Working through a nanobody interface with a DUF3617 protein

The target is a DUF3617 domain-containing protein from Sphingomonadaceae, possibly a single domain of it. The binding site combines a methionine-bearing helical stretch with neighbouring strands and loops. All structures and binding effects here come from computation rather than measurement.

Target sequence: MKRYATIAAIALAVLAAGCGAKDDKSKDAGTAAGSAARSQEEIRQEAAKLDKPRPGKYRQVSEVKQIDVPGLPSQMADQMKSTLQKSQVNEFCLTSAEAEKGYRDMFHDVGQNRECTYSRFDVDGGKLDAQMECTSKEGGKAVLTLGGTVAEDNSDITVKMDMTGDAQVGGQMKMTVHVNTKRIGDCQG

Starting nanobody: QVQLAESGGGLVQAGGSLRLSCAASGRTSSIIAMGWFRQAPGKERDFVAGIIVDNGKTYYADSVKGRFTITRDNYKNTLYLQMDSLKPEDTAVYYCKGFVRVSGGNDLYEVWGQGTLVTVSS

Computed backbone of the complex, before any changes:
Amino acid sequence: MKRYATIAAIALAVLAAGCGAKDDKSKDAGTAAGSAARSQEEIRQEAAKLDKPRPGKYRQVSEVKQIDVPGLPSQMADQMKSTLQKSQVNEFCLTSAEAEKGYRDMFHDVGQNRECTYSRFDVDGGKLDAQMECTSKEGGKAVLTLGGTVAEDNSDITVKMDMTGDAQVGGQMKMTVHVNTKRIGDCQG
Amino acid sequence: QVQLAESGGGLVQAGGSLRLSCAASGRTSSIIAMGWFRQAPGKERDFVAGIIVDNGKTYYADSVKGRFTITRDNYKNTLYLQMDSLKPEDTAVYYCKGFVRVSGGNDLYEVWGQGTLVTVSS
């Protein structure tokens, strides 16, 4: 089933997978949100403000722009960034059926299975401004800030990830990833 | 998952040497960089030395340059820190750290060992 071959959802799913998880003994079903979480319906309505994508073949290029690890030499962080960039191109087909749905359901899948919730999700004139808070198994929280533009045949999104782990001093990491997605032709083509 | 385990700490007199080991297990092929950090009593955890797995480049804190040598055995998936000309100010808990690529992505996460104590007596 390829229900979410969306430009933004694919990028978010990859980045959200970077959150490890720690067993959280406070498993009360009604208390997962630490701030005013947006409902799935609110997100769907806001996402519907984006222009529907054109069906076709898309090329998505992700680029790590910055890695900041407190206490790590900047030259070492730069070398790590270079290593990560070598595997950053993904191509996929967006079918007519998927494109007809627009974005209204695409952000639903990103937050549903990862202990992530949106604290902010705003669309204005093709500009996306969103913030997502995730709890990870690796004993920390991640805050993802998404900003950029989404148009019918391309998108340009910057994702900033701020991971604040367990009480290990100097274990915090910040990453900036730039995701560019562009229609390159027809499917099967 | 990647797990790290340090060993080789102990008591040594000033001017002596120790060799720390950090054994990595699990999805070790996903490790792109490793390093040693240390935490002296009452202080924050500081960088000591690091290595990039794919090209072997190494990095050192100024305070240990010329005295400490970081190496990695790719076959054993073990990181080493050779510490020579030890000084009392090198006394700390030493932690191994790994930077691990998330499967199928360009994201990283960090893994720490539990630490090994090095005490340098005068």
């Amino acid at each position: 089933m390829k229900r979410y071959a969306t430009i933004a959802a694919i990028a978010l799913a990859v980045l959200a997978a970077g959150c490890g998880a720690k067993d959280d003994k406070s498993k009360d079903a009604g208390t997962a949100a630490g701030s005013a979480a947006r409902s799935q319906e609110e997100i769907r309505q806001e996402a519907a403000k984006l222009d529907k994508p054109r069906p076709g073949k898309y090329r998505q290029v992700s680029e790590v722009k910055q890695i900041d690890v407190p206490g790590l030499p900047s030259q070492m962080a730069d070398q790590m960034k270079s290593t990560l960039q070598k595997s950053q191109v993904n191509e996929f087909c967006l079918t007519s059926a998927e494109a007809e749905k627009g974005y209204r359901d695409m952000f639903h899948d990103v937050g549903q299975n990862r202990e992530c919730t949106y604290s902010r999700f705003d669309v204005d004139g093709g500009k996306l401004d969103a913030q997502m808070e995730c709890t990870s198994k690796e004993g920390g929280k991640a805050v993802l800030t998404l900003g950029g533009t989404v148009a019918e045949d391309n998108s340009d999104i910057t994702v900033k990830m701020d991971m604040t782990g367990d009480a290990q001093v100097g274990g915090q990491m910040k990453m900036t990833v730039h995701v560019n997605t562009k229609r390159i032709g027809d499917c099967q083509g | 998952q990647v797990q790290l385990a340090e060993s080789g700490g102990g008591l040594v007199q000033a001017g002596g040497s120790l060799r720390l080991s950090c054994a990595a297990s699990g999805r070790t092929s996903s490790i792109i960089a490793m390093g040693w950090f240390r935490q002296a009593p009452g202080k924050e955890r500081d960088f000591v030395a690091g290595i990039i797995v794919d090209n072997g480049k190494t990095y050192y804190a100024d305070s240990v340059k010329g005295r400490f040598t970081i190496t990695r055995d790719n076959y054993k998936n073990t990181l080493y820190l050779q510490m020579d000309s030890l000084k009392p100010e090198d006394t700390a808990v030493y932690y191994c750290k790994g930077f691990v690529r998330v499967s199928g992505g360009n994201d990283l996460y960090e893994v720490w060992g539990q630490g090994t104590l090095v005490t340098v007596s005068s």

Numbering runs sequentially along each chain, not by an antibody scheme. Residues belong to the binder unless marked as the target's, and CDR1 to CDR3 are its binding loops. Each mutant is made from, and compared with, the parent sequence, meaning the best design so far.

Problem. Does changing alanine 33 to arginine and asparagine 106 to glutamine disrupt association with the target?

Solution. Yes, predicted association is severely disrupted. In the parent, Ala33 in CDR1 rests against target Met80, and Asn106 in CDR3 against target Val64 and Gln88. The mutant cannot be placed reliably, so its contacts are unknown. A long, charged arginine may fit poorly beside the methionine, but neither change is tested alone.

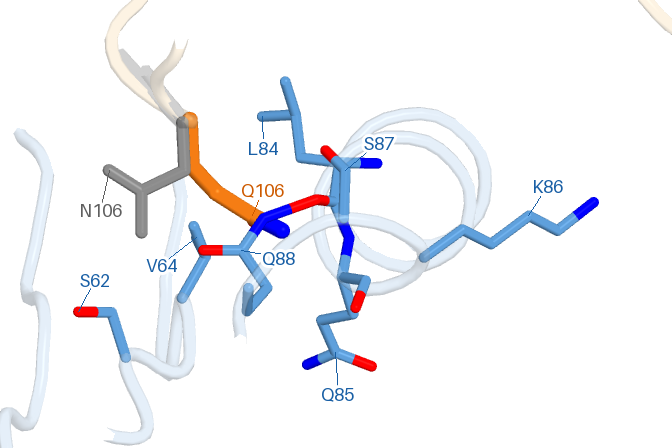
Asparagine 106 to glutamine, overlaid on the parent's pose near target Val64 and Gln88, with the old side chain gray, the new one orange and target residues blue. Here and below, any dashes link polar atoms that lie close in one sampled model; the text follows the consensus of the predictions, so the two can differ.

Problem. Does changing tyrosine 59 to phenylalanine and glycine 105 to arginine improve complementarity?

Solution. No, predicted binding is essentially unchanged, and the parent stays. Phe59 in CDR2 keeps the tyrosine's contacts with target Gln75 and Met76 and adds Gln79, suggesting the hydroxyl is dispensable. Position 105 in CDR3, previously without a steady partner, hydrogen-bonds to target Gln88 through its backbone.

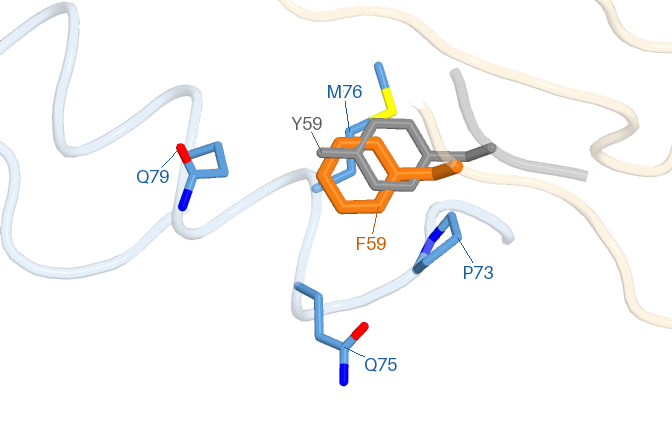
Tyrosine 59 to phenylalanine, beside target Gln75, Met76 and Gln79.

Problem. Any binding penalty from glycine 50 to asparagine with leucine 108 to serine?

Solution. Yes, a large predicted penalty, and no dependable pose emerges. The parent's Leu108 in CDR3 nestles among target Leu84, Met173 and Met175, an oily patch that a small, polar serine would cover poorly. Gly50 in CDR2 only grazes target Met76, and a side chain there might add crowding.

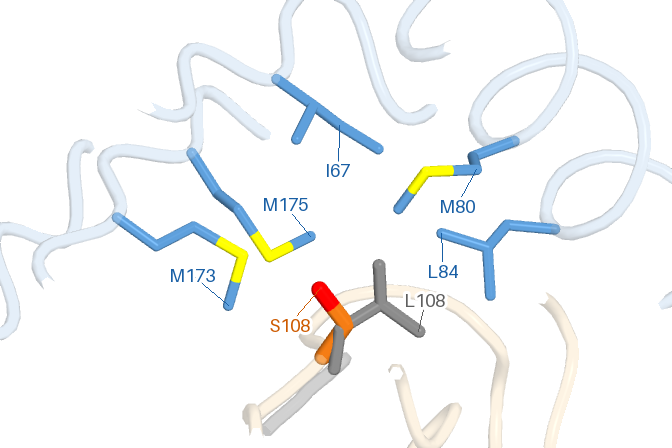
Leucine 108 to serine, overlaid on the parent's pose near target Leu84, Met173 and Met175.

Problem. Does changing glycine 50 to leucine and valine 102 to leucine disrupt association?

Solution. Yes, modelled association is weakened. Leu50 presses against target Met76, while Leu102 in CDR3 brushes target Asn113 and Arg114, where valine had no steady contact. However, Ile52 loses target Met76 and Ala33 loses target Met80. Bulk at position 50 may push its neighbours off the helix.

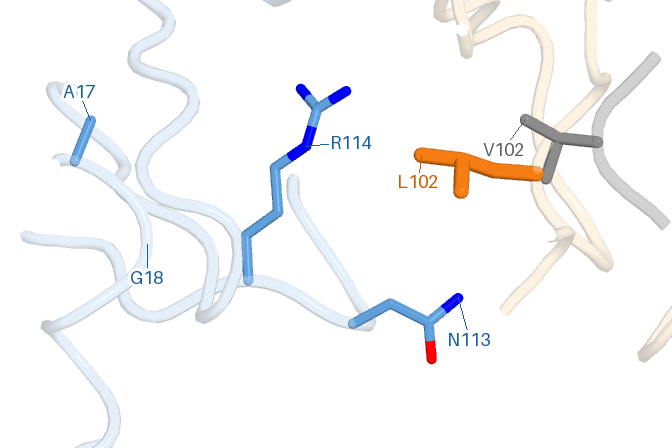
Valine 102 to leucine, near target Asn113 and Arg114.

Problem. Does changing arginine 101 to lysine and glutamate 110 to glutamine, both in CDR3, improve complementarity?

Solution. Yes, predicted binding improves, and this mutant becomes the parent sequence. Lys101 still touches target Leu84 but gives up arginine's hydrogen bonds to target Ser87 and the Thr83 backbone. Gln110 retains target Met173 and adds a hydrogen bond to the target's Gly171 backbone, while Asn106 reaches target Val177. Unlike glutamate, glutamine can donate to a backbone carbonyl, which may help, though the credit cannot be divided.

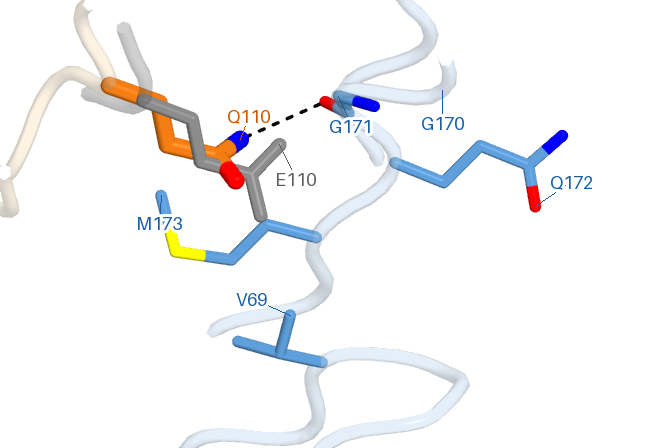
Glutamate 110 to glutamine, beside target Gly171 and Met173.

Problem. Any binding penalty from isoleucine 32 to valine, valine 102 to isoleucine and glutamine 110 to methionine?

Solution. Yes, a penalty is predicted. The shorter Val32 in CDR1 keeps target Thr83 but loses Met80 and Leu84. Met110 lies along target Gly171, Gln172 and Met173 without glutamine's hydrogen bond, and Asn106 leaves target Val177. Any of these losses could contribute. Position 102 skims target Ala17 as before.

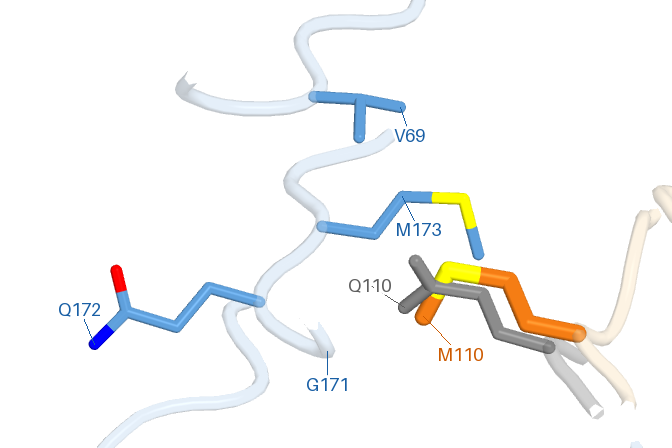
Glutamine 110 to methionine, beside target Gly171, Gln172 and Met173.

Problem. Does changing phenylalanine 99 to leucine and tyrosine 109 to threonine disrupt association?

Solution. Yes, computed association suffers. Phe99 in CDR3 spans target Val69, Leu72 and Met80, whereas leucine reaches only Met80. Thr109 gains just a glancing contact with target Met173, where tyrosine had no steady one. The broad ring probably covers this hydrophobic surface better.

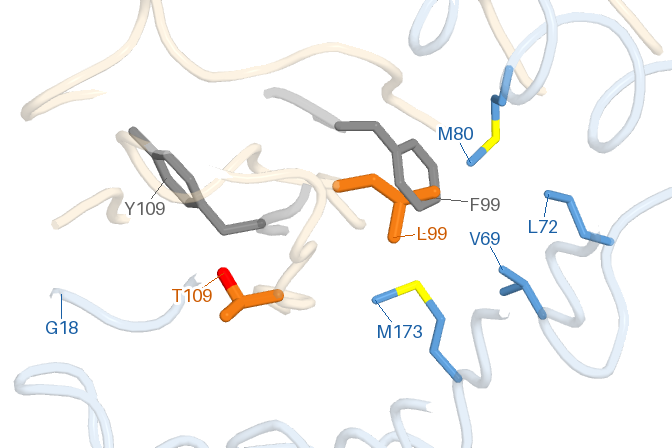
Phenylalanine 99 to leucine and tyrosine 109 to threonine, with target Val69, Leu72, Met80 and Met173.

Problem. Does changing aspartate 107 to leucine and tyrosine 109 to glutamate improve complementarity?

Solution. Yes, modelled binding improves, and both changes enter the parent sequence. Asp107 in CDR3 sat at the edge of target Arg114, Met161 and Met175; leucine settles against both methionines and target Val14. Glu109 merely brushes target Ala17, and framework Gln39 gains a hydrogen bond to the target's Gln168 backbone. Replacing a charge with hydrocarbon beside the methionines is a plausible, though unisolated, cause.

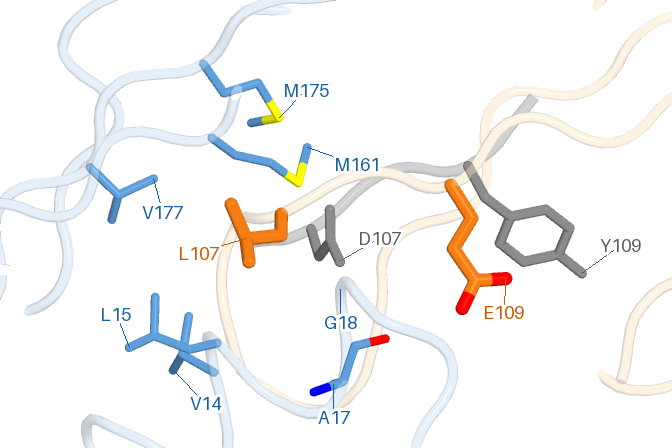
Aspartate 107 to leucine and tyrosine 109 to glutamate, with target Val14, Ala17, Met161 and Met175.

Problem. Any binding penalty from isoleucine 32 to phenylalanine with tyrosine 59 to isoleucine?

Solution. Yes, the prediction shows a penalty. Both positions keep their partners: target Met80, Thr83 and Leu84 for 32, and target Gln75 and Met76 for 59. Elsewhere, alongside some gains, Phe47, Asn106 and Trp112 lose target Met76, Val64 and Val169, respectively. The new shapes may unsettle the wider fit, but the local contacts do not explain the result.

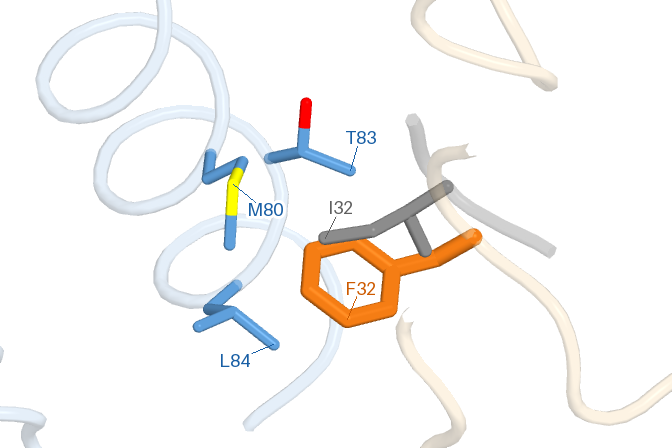
Isoleucine 32 to phenylalanine, against target Met80, Thr83 and Leu84.

Problem. Does changing valine 102 to isoleucine, serine 103 to glutamate and glycine 105 to threonine disrupt association?

Solution. No, predicted association is promoted, and this mutant is the new parent sequence. The changed CDR3 residues hardly explain why: 102 leaves target Ala17, 103 loses a faint contact with target Ala13, and Thr105 just grazes target Leu15. Elsewhere, Gln1 engages target Gln112 and hydrogen-bonds to Asn113, and Phe99 adds target Met173. The effect may act indirectly, through loop shape.

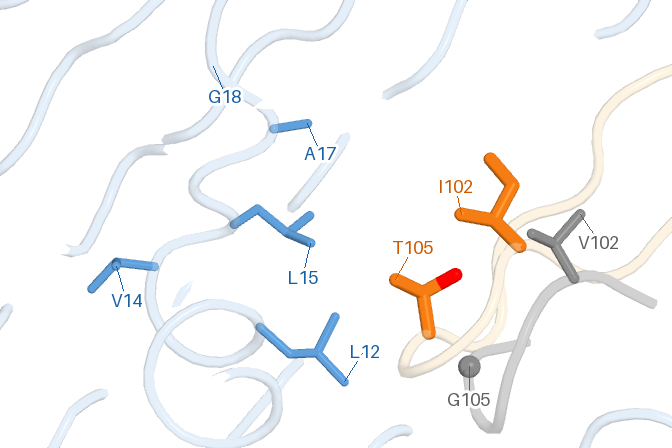
Valine 102 to isoleucine and glycine 105 to threonine, near target Leu15 and Ala17.

Problem. Does changing isoleucine 32 to valine, aspartate 54 to glutamate and asparagine 106 to leucine improve complementarity?

Solution. No, computed binding is about the same, so the parent stands. Glu54 in CDR2 preserves aspartate's hydrogen bond to target Thr83 and salt bridge with target Lys86. Leu106 spreads beyond target Val64 to Ser62, Glu63, Gln88 and Val177. Meanwhile Val32 loses target Leu84 and Gln1 loses its partners, so gains and losses may cancel.

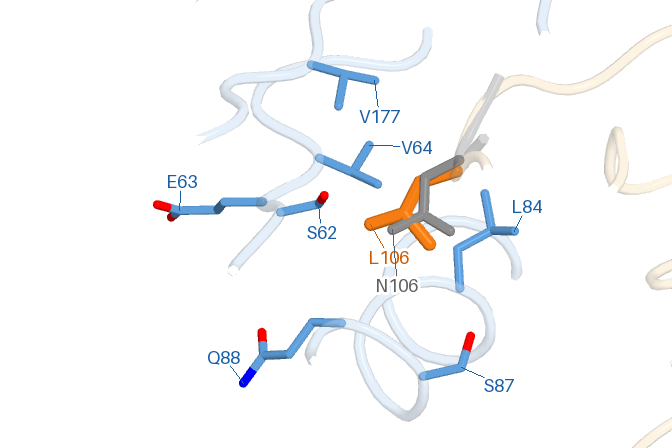
Asparagine 106 to leucine, among target Ser62, Val64, Gln88 and Val177.

Problem. Any binding penalty from isoleucine 51 to leucine, asparagine 106 to aspartate and leucine 108 to phenylalanine?

Solution. Yes, a penalty is expected. Phe108 adds target Ile67 and Met80 to leucine's partners, Asp106 gains a hydrogen bond to target Ser62, and position 51 in CDR2 stays marginal. Yet Phe99 loses target Met173, and Gln1 and Asp54 lose hydrogen bonds to target Asn113 and Thr83. The larger ring may crowd its neighbours.

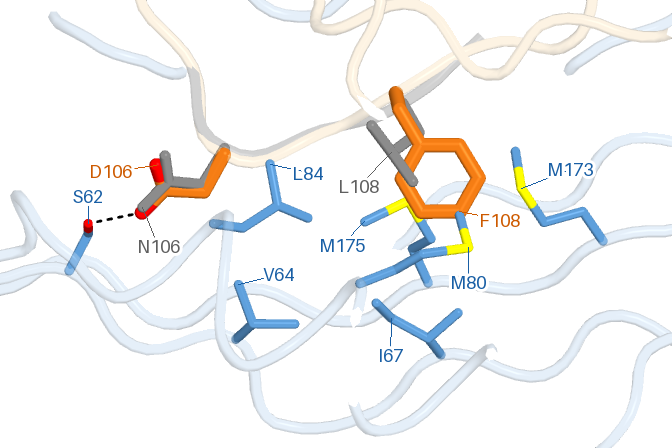
Leucine 108 to phenylalanine and asparagine 106 to aspartate, with target Ser62, Ile67, Met80 and Met173.

Problem. Does changing aspartate 54 to tyrosine, leucine 107 to asparagine and glutamate 109 to threonine disrupt association?

Solution. Yes, modelled association drops sharply. Leu107 lies among target Leu15, Val159, Met161, Met175 and Val177; asparagine keeps only Met161, while hydrogen-bonding to the target's Ala13 backbone. Tyr54 trades the salt bridge with target Lys86 for a hydrogen bond, and position 109 loses its light touch on target Arg114. Lost hydrophobic burial and lost charge pairing may both matter.

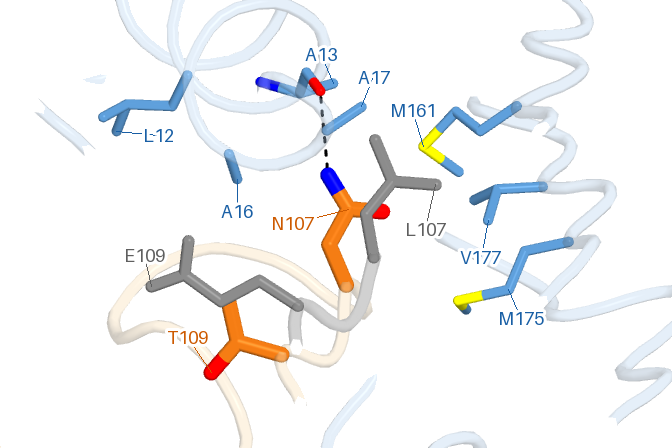
Leucine 107 to asparagine and glutamate 109 to threonine, with target Ala13, Met161, Met175 and Val177.

Problem. Does changing isoleucine 52 to tyrosine and glutamine 110 to methionine improve complementarity?

Solution. No, predicted binding worsens greatly. Tyr52 in CDR2 keeps target Met76 and Gln79 and adds hydrogen bonds to the target backbone at Met76 and Met80, but Ile32 loses target Met80 and Gln1 disengages. Met110 reaches target Met163 while again forfeiting the bond to target Gly171. That forfeit recurs in both Met110 mutants, suggesting it matters, and tyrosine's bulk may add to the cost.

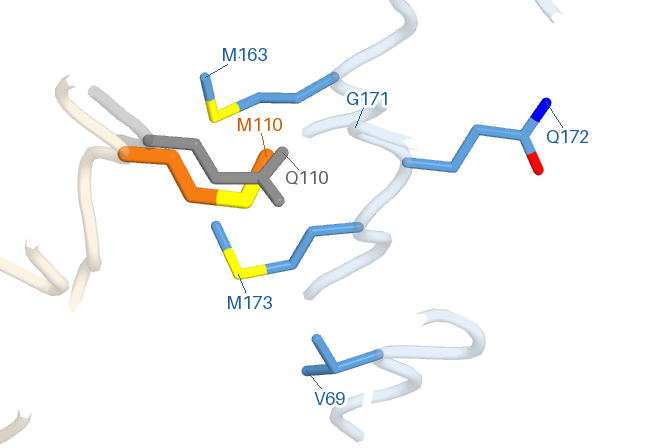
Glutamine 110 to methionine, near target Met163, Gly171 and Met173.

Problem. Any binding penalty from glycine 50 to serine, asparagine 55 to aspartate and tyrosine 59 to phenylalanine?

Solution. None is predicted, and no bonus either; the parent is retained. Within CDR2, Ser50 meets target Met76 more fully, Asp55 turns a faint contact with target Gln79 into a hydrogen bond, and Phe59 keeps tyrosine's partners. Gln1 disengages and Ile32 leaves target Thr83. Position 50 apparently has room for a small side chain.

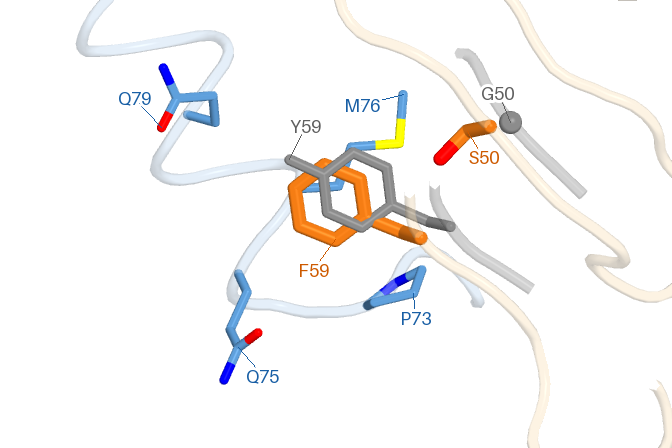
Tyrosine 59 to phenylalanine and glycine 50 to serine, near target Gln75, Met76 and Gln79.

Problem. Does changing isoleucine 51 to valine and phenylalanine 99 to proline disrupt association?

Solution. Yes, computed association is weakened. Position 51 skims target Met76 either way, but Pro99 keeps only target Met80, abandoning Val69, Leu72 and Met173. As with leucine, the smaller side chain seems unable to span the patch.

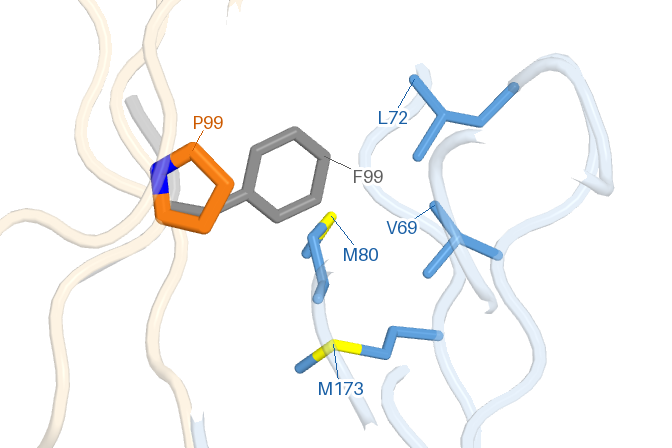
Phenylalanine 99 to proline, with target Val69, Leu72, Met80 and Met173.

Problem. Does changing phenylalanine 99 to asparagine and leucine 107 to lysine improve complementarity?

Solution. No, modelled binding is far worse, and the pose shifts. Asn99 retains only target Met80, while Lys107 leaves the hydrophobic cluster around target Met161 and Met175 for target Ala17. Gln1 and Asp54 also lose hydrogen bonds. Polar and charged groups probably make poor replacements on these oily surfaces.

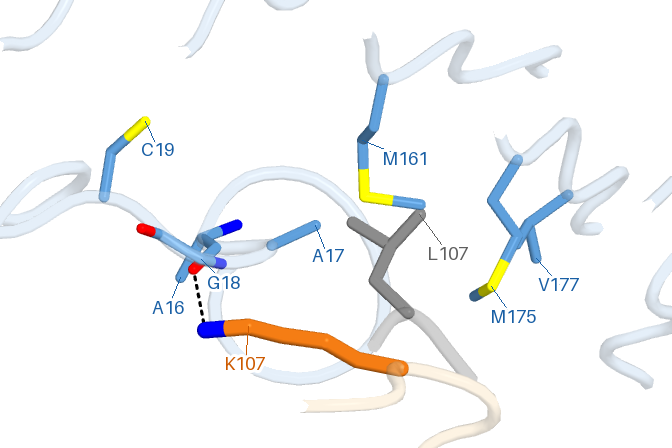
Leucine 107 to lysine, with target Ala17, Met161 and Met175.

The best design overall is the last parent sequence, carrying Lys101, Ile102, Glu103, Thr105, Leu107, Glu109 and Gln110. It is predicted to bind far better than the starting nanobody, with a confidently modelled interface.

Final sequence: QVQLAESGGGLVQAGGSLRLSCAASGRTSSIIAMGWFRQAPGKERDFVAGIIVDNGKTYYADSVKGRFTITRDNYKNTLYLQMDSLKPEDTAVYYCKGFVKIEGTNLLEQVWGQGTLVTVSS

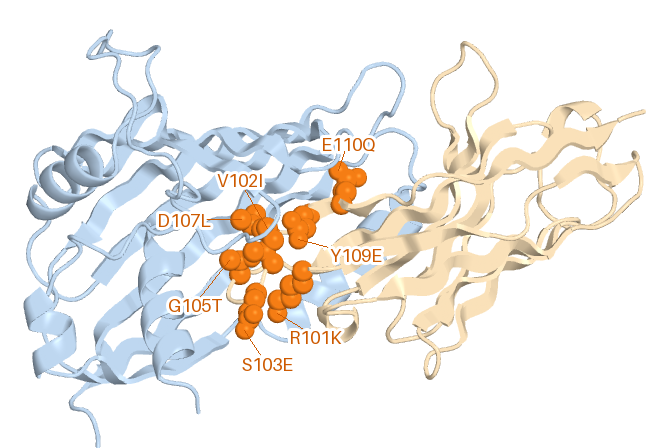
The final complex, with the target pale blue, the binder pale orange and side chains differing from the start as orange spheres.

Because every mutant combines changes, preferences at single positions remain inferences. The predictions favor a hydrophobic CDR3 core: an aromatic ring at 99 across target Val69, Leu72, Met80 and Met173, leucine at 107 against target Met161 and Met175, and leucine at 108 beside target Leu84. Ile32, Ala33, Phe47, Ile52 and an aromatic residue at 59 cover the target's helical stretch. Around this core, the models favor glutamine at 110 for the target's Gly171 backbone and an acidic residue at 54 for target Lys86.

The predictions argue against polar or charged residues at 107 and 108, smaller side chains at 99, methionine at 110, and added bulk at 33, 50, 52 or 108. They favor new contacts that leave the existing fit intact.